The target was a STAS domain-containing protein from Desulfosarcina, possibly a single domain of it.

Target sequence: MARNFRVCAKEIDKQSLALKLFGDFDASSACELIHVLTEIVQKYYKVVIDTDGLITINMFGLDVFHPRMNRLNKKRTNIEITGRFSDAFLEA

Starting nanobody, numbered sequentially along the chain: QVQLQESGGGLVQAGGSLRLSCAASGRTSDIFTMGWFRQAPGKEREFVAAISLLLGITNYADSVKGRFTISRDNAKNTVYLQMNSLKPEDTAVYYCAANNYIYGFDDFEYWGQGTQVTVSS

The predicted pose of the binder on its target:
Amino acid sequence: MARNFRVCAKEIDKQSLALKLFGDFDASSACELIHVLTEIVQKYYKVVIDTDGLITINMFGLDVFHPRMNRLNKKRTNIEITGRFSDAFLEA
Amino acid sequence: QVQLQESGGGLVQAGGSLRLSCAASGRTSDIFTMGWFRQAPGKEREFVAAISLLLGITNYADSVKGRFTISRDNAKNTVYLQMNSLKPEDTAVYYCAANNYIYGFDDFEYWGQGTQVTVSS
């Protein structure tokens, strides 16, 4: 399941990074995404996460993501989520 | 617009060691994983090792685990492949490769010209 999860990146500028998610989003891939975000919030002030490349999302993935993302939001980095699954990622 | 330049190849006796380097230049802000592939005469190009430049996570082909180590120097936009306990079957042209995945060790987009490694018995 999470074997097909990928995170592509493009640096917009020295302070901003765009991410695009691909594959299936479950508890395993949520852990990987949080790991990625934990590292990149130390280097970038703005991160845009595009969810359009995801195939599926499930509730266990969102349950892992939301509380850990809330901890990350207490840092100075502005994290924006876009794309067709953005509402699910934002709703907690 | 990304250029990858390999160096460090050569001739070595079996059991010996070599260290390969790959320096990235150009628009390096778009690459997030670098790695190595190799191609022996008459064979298909095969994966050797890769490292996520931001996360430091590594991935190795089974045939080189325990003998080869990939590492990075992000300040120099360079990755290294330390090859120990070399065998004649490691003889190949080694290619540096890169992609834009922070997480993902496939679909490599950029490639170097290759450096020859020859292991004599």

All structures and effects on binding described here were inferred from computational predictions rather than measured.

Trial 1 made the change L55F in CDR2, where the leucine had packed against the target's helical V36. The change is best read as a predicted downgrade to binding. The variant could not be placed reliably, so its contacts could not explain the result, although the ring may have been too bulky.

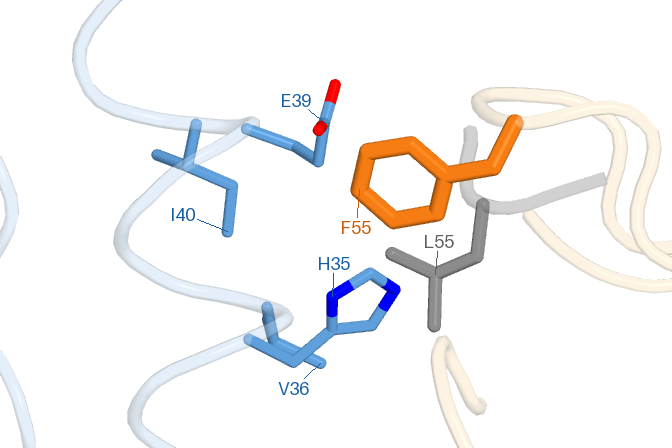
L55F near target H35, V36, E39 and I40, with the old side chain gray, the new one orange and target residues blue. In every panel, a dashed line is a polar contact in that particular model; the description keeps to bonds found in a majority of the models.

Trial 2 tested D30N in CDR1, where the aspartate had only grazed target K10 and E11. Binding was expected to stay about level with the parent, the best design so far, which was retained. The asparagine formed a hydrogen bond to the target's E11 backbone, with no evident benefit.

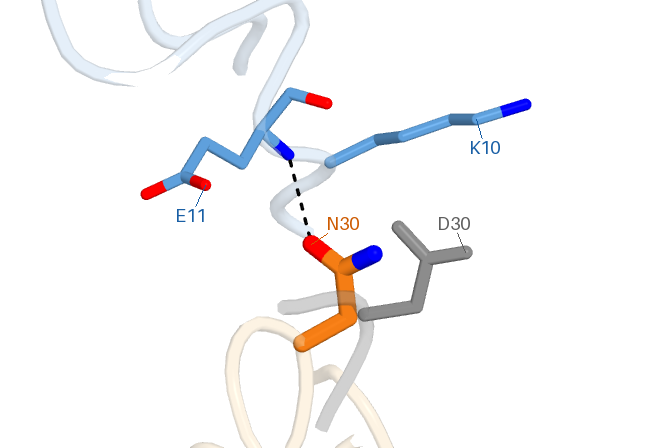
D30N beside target K10 and E11.

Trial 3 introduced F32W in CDR1, where the phenylalanine had rested on the target's strand residue A9. The modelled bond with the target was stronger than in the parent, and the change was carried forward. Tryptophan kept that contact and also reached target L17, its larger ring probably covering more nonpolar surface.

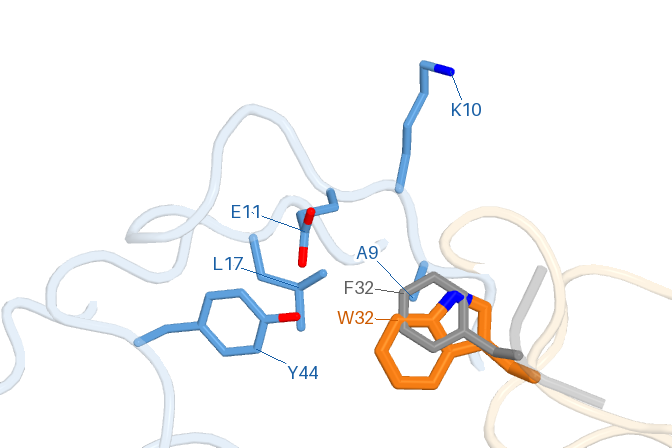
F32W with target A9, K10, E11, L17 and Y44.

Trial 4 made Y101P in CDR3, where the tyrosine had lain along target strand residues R6, V7 and C8. This amounted to a large predicted downgrade, and no dependable binding geometry emerged. The neighboring binder residues N100 and I102 paired with that strand through their backbones, and proline's constrained ring may have distorted the segment.

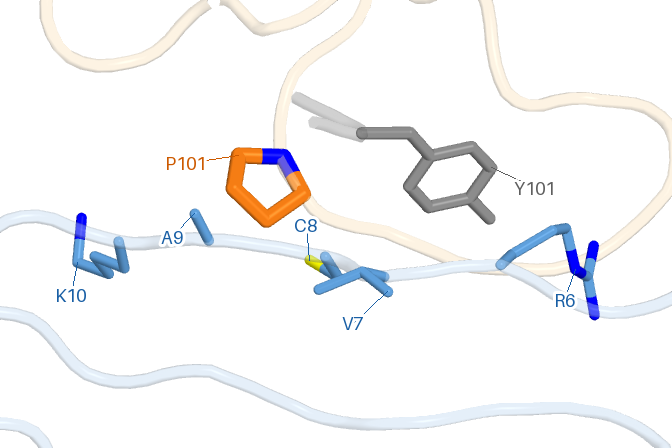
Y101P laid onto the parent's pose, with target R6 through K10.

Trial 5 tested Y103L in CDR3. The tyrosine had packed on target F5, V7 and E32 and formed a backbone hydrogen bond with V7. Binding was expected to increase, and the variant became the parent. Leucine preserved these interactions and added target V36, suggesting that a branched aliphatic side chain fitted better between strand and helix.

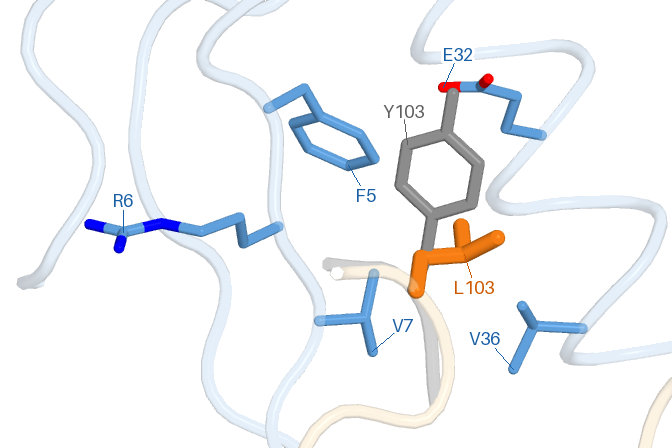
Y103L among target F5, R6, V7, E32 and V36.

Trial 6 introduced Y101I, replacing the tyrosine that lay against target R6, V7 and C8. The computed bond was stronger than in the parent, and the change was kept. Isoleucine itself packed only on target C8. Elsewhere, binder D30 gained a hydrogen bond to the target's E11 backbone, binder I102 packed on target V7, and binder L54 replaced L55 against target V36, while binder D107 lost a salt bridge to target R6. Isoleucine's preference for extended backbones may have favored strand pairing.

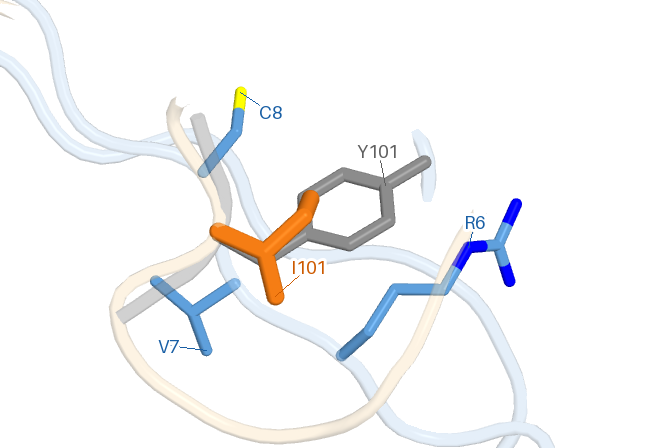
Y101I alongside target R6, V7 and C8.

Trial 7 made F105W in CDR3, where the phenylalanine had scarcely reached target R6. The change was predicted to be roughly neutral and was not kept. Tryptophan remained just as peripheral, and binder D106 lost its packing on target R6 at no apparent cost.

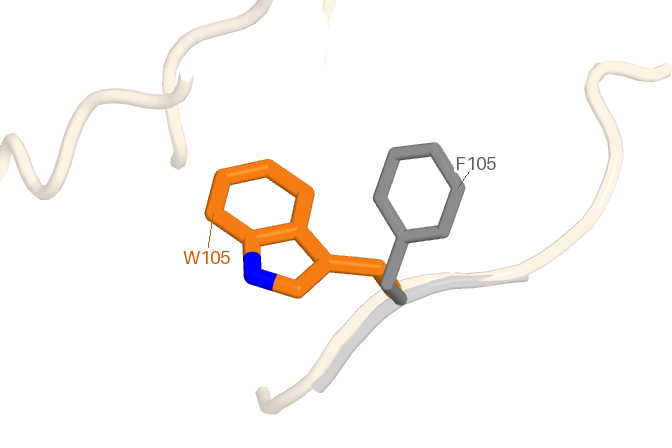
F105W, with no target residue near enough to be drawn.

Trial 8 tested F105S, at the same phenylalanine on the fringe of target R6. Binding was expected to remain about level, and the parent stood. Serine also made only glancing contact. Tolerance of both a larger ring and a small polar group suggested that this side chain contributed little.

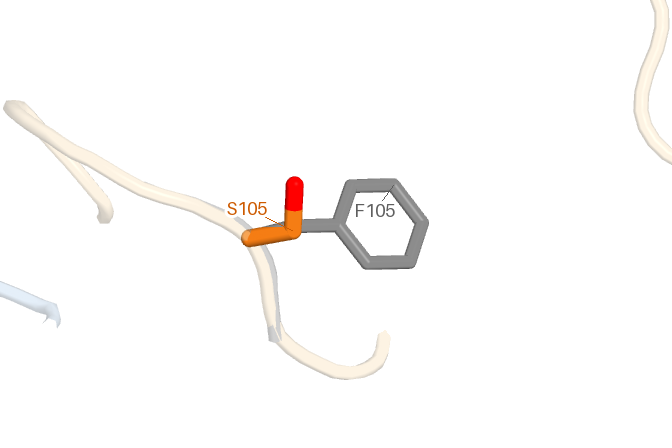
F105S, with no target residue in drawing range.

Trial 9 introduced L54V in CDR2, where the leucine had packed on the target helix at V36, E39 and I40. The modelled bond was about as strong as in the parent, which was retained. Valine kept only target E39, but binder L55 moved onto target V36 and binder W32 reached target Y44, perhaps compensating for the shorter side chain.

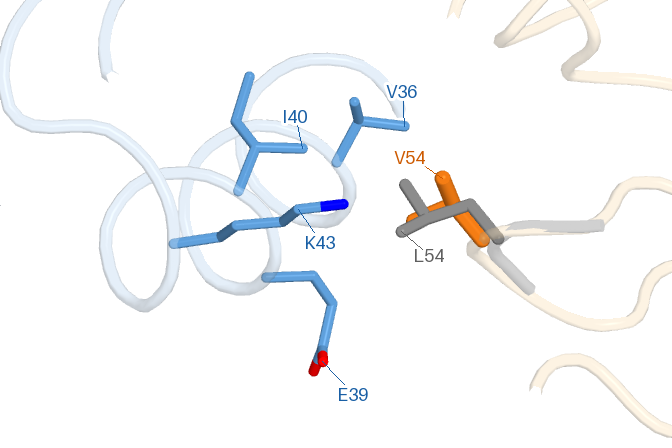
L54V facing target V36, E39, I40 and K43.

Trial 10 made L103F. The leucine had contacted target M1, F5, V7, E32 and V36, with a backbone hydrogen bond to V7. The change ranked as a large downgrade to predicted binding. Phenylalanine kept the hydrogen bond but lost target M1 and V36, and binder L55 displaced L54 on V36. Like the original tyrosine, it missed V36, suggesting that a flat ring suited this site less well than leucine.

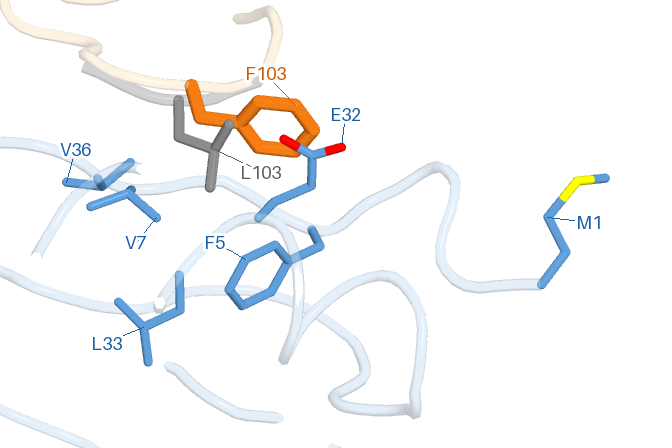
L103F with target M1, F5, V7, E32, L33 and V36.

Trial 11 tested W32L, at the tryptophan covering target A9 and L17. Binding was expected to fall far below that of the parent. Leucine retained only target A9, binder S29 and D30 lost their contacts with target E11, and binder L54 shifted from target V36 toward K43 and Y44. The smaller side chain probably seated CDR1 less well.

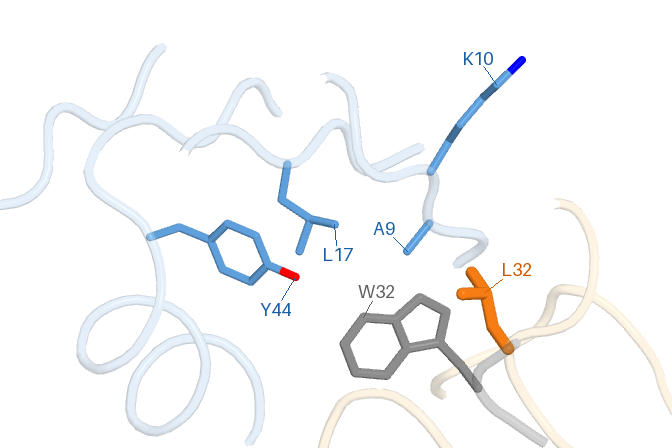
W32L near target A9, K10, L17 and Y44.

Trial 12 introduced G104D in CDR3, where the glycine had brushed target M1, F5 and R6. The computed bond was much weaker than in the parent. Aspartate packed on target R6 without forming a salt bridge, and binder L103 lost both its packing on target F5 and its backbone hydrogen bond to target V7. The loop may have needed glycine's small size or flexibility to hold that pairing.

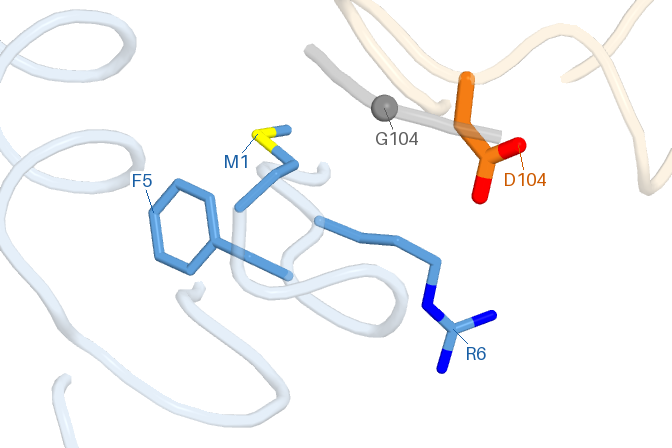
G104D beside target M1, F5 and R6.

Trial 13 made W32F, returning the tryptophan over target A9 and L17 to the starting residue. This counted as a predicted downgrade. Phenylalanine touched target A9, K10 and L17, but binder D30 lost its hydrogen bond to target E11 and binder L54 slid from target V36 and E39 to K43. Reaching L17 was therefore apparently not sufficient, and the predicted order of tryptophan, phenylalanine and leucine pointed to a preference for a broad ring.

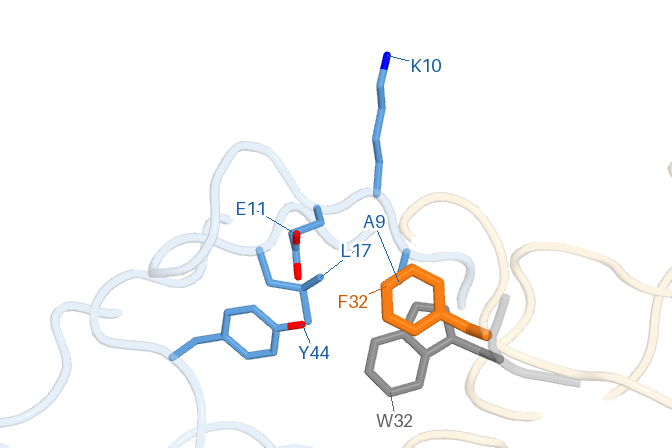
W32F with target A9, K10, E11, L17 and Y44.

Trial 14 tested N100H in CDR3, where the asparagine had formed a backbone hydrogen bond with target A9. Binding was expected to decrease sharply relative to the parent. Histidine kept the bond and packed on target C8, while binder I101 lost that contact. Binder D30 also lost its hydrogen bond to target E11, and binder R27 came close to the like-charged target K10. The ring may have crowded its neighbor and shifted the loops.

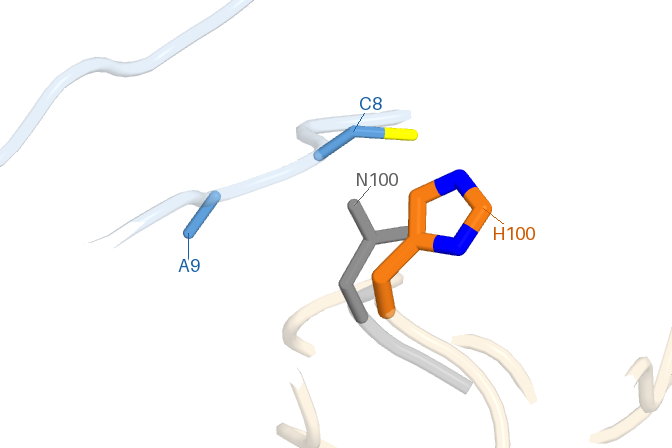
N100H next to target C8 and A9.

Trial 15 introduced I101S, at the isoleucine packed on target C8. The modelled bond was weaker than in the parent. Serine only skimmed target V7 and C8, and binder I102, L103 and D106 lost packing on target V7, F5 and R6, respectively. A small polar residue probably gave this stretch of CDR3 less support.

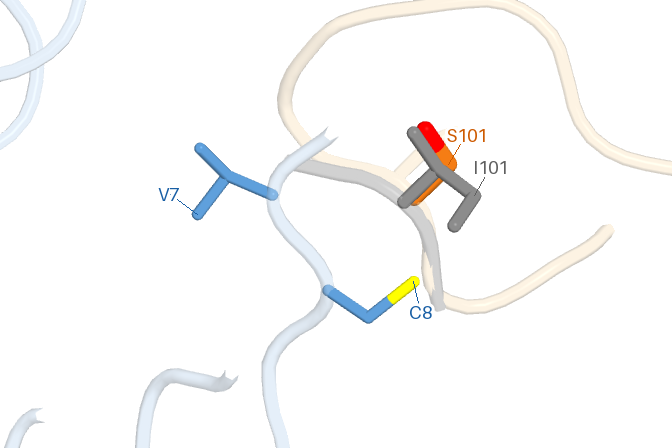
I101S alongside target V7 and C8.

Trial 16 made S29R in CDR1, where the serine had rested against target E11. The change was approximately neutral for predicted binding and was not adopted. Arginine also packed on target E11 but formed no salt bridge, so the opposite charge brought no evident gain.

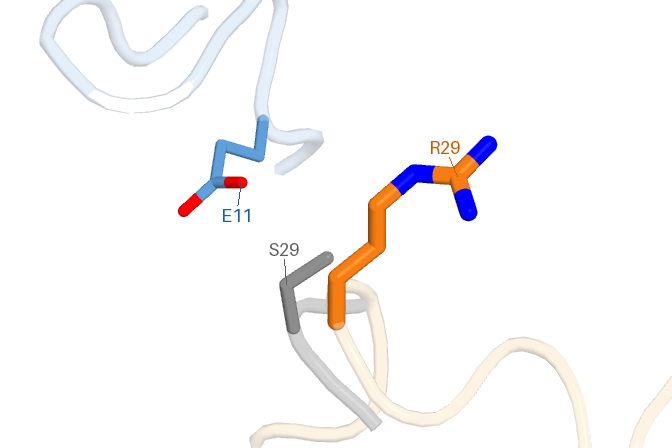
S29R beside target E11.

The best design overall arose in trial 6 and carried F32W, Y101I and Y103L. It was predicted to bind far better than the starting nanobody, with a confidently modelled interface.

Final sequence: QVQLQESGGGLVQAGGSLRLSCAASGRTSDIWTMGWFRQAPGKEREFVAAISLLLGITNYADSVKGRFTISRDNAKNTVYLQMNSLKPEDTAVYYCAANNIILGFDDFEYWGQGTQVTVSS

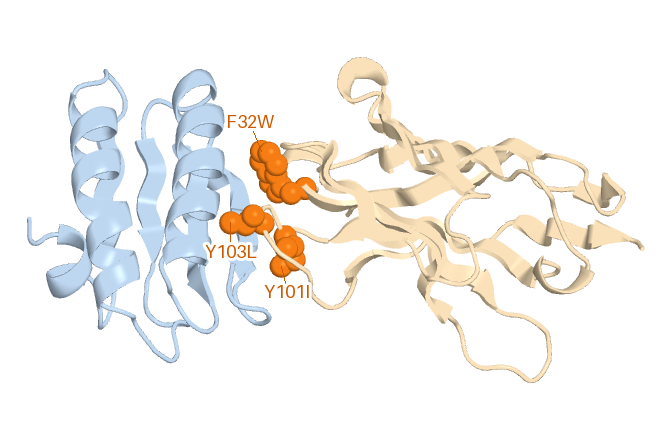
The final complex, with the target pale blue, the binder pale orange and side chains differing from the start shown as orange spheres.

Taken together, the predictions favored a binder that paired its CDR3 backbone with the target strand, through N100 to target A9 and through I102 and L103 to target V7, while covering the adjacent nonpolar surface. The preferred binder side chains were a broad tryptophan ring at 32 over target A9 and L17, a β-branched hydrophobic residue at 101 against target C8, and leucine at 103 between target F5, V7 and V36. Binder I102 and the salt bridge from D106 to target R6 were also present in both the starting and final designs, but neither residue was varied.

The predictions disfavored smaller residues at binder position 32, proline or serine at 101 and aromatic rings at 103, as well as phenylalanine at 55, histidine at 100 and aspartate in place of G104. Binder positions 29, 30, 54 and 105 tolerated the changes tried, but offered no predicted gain.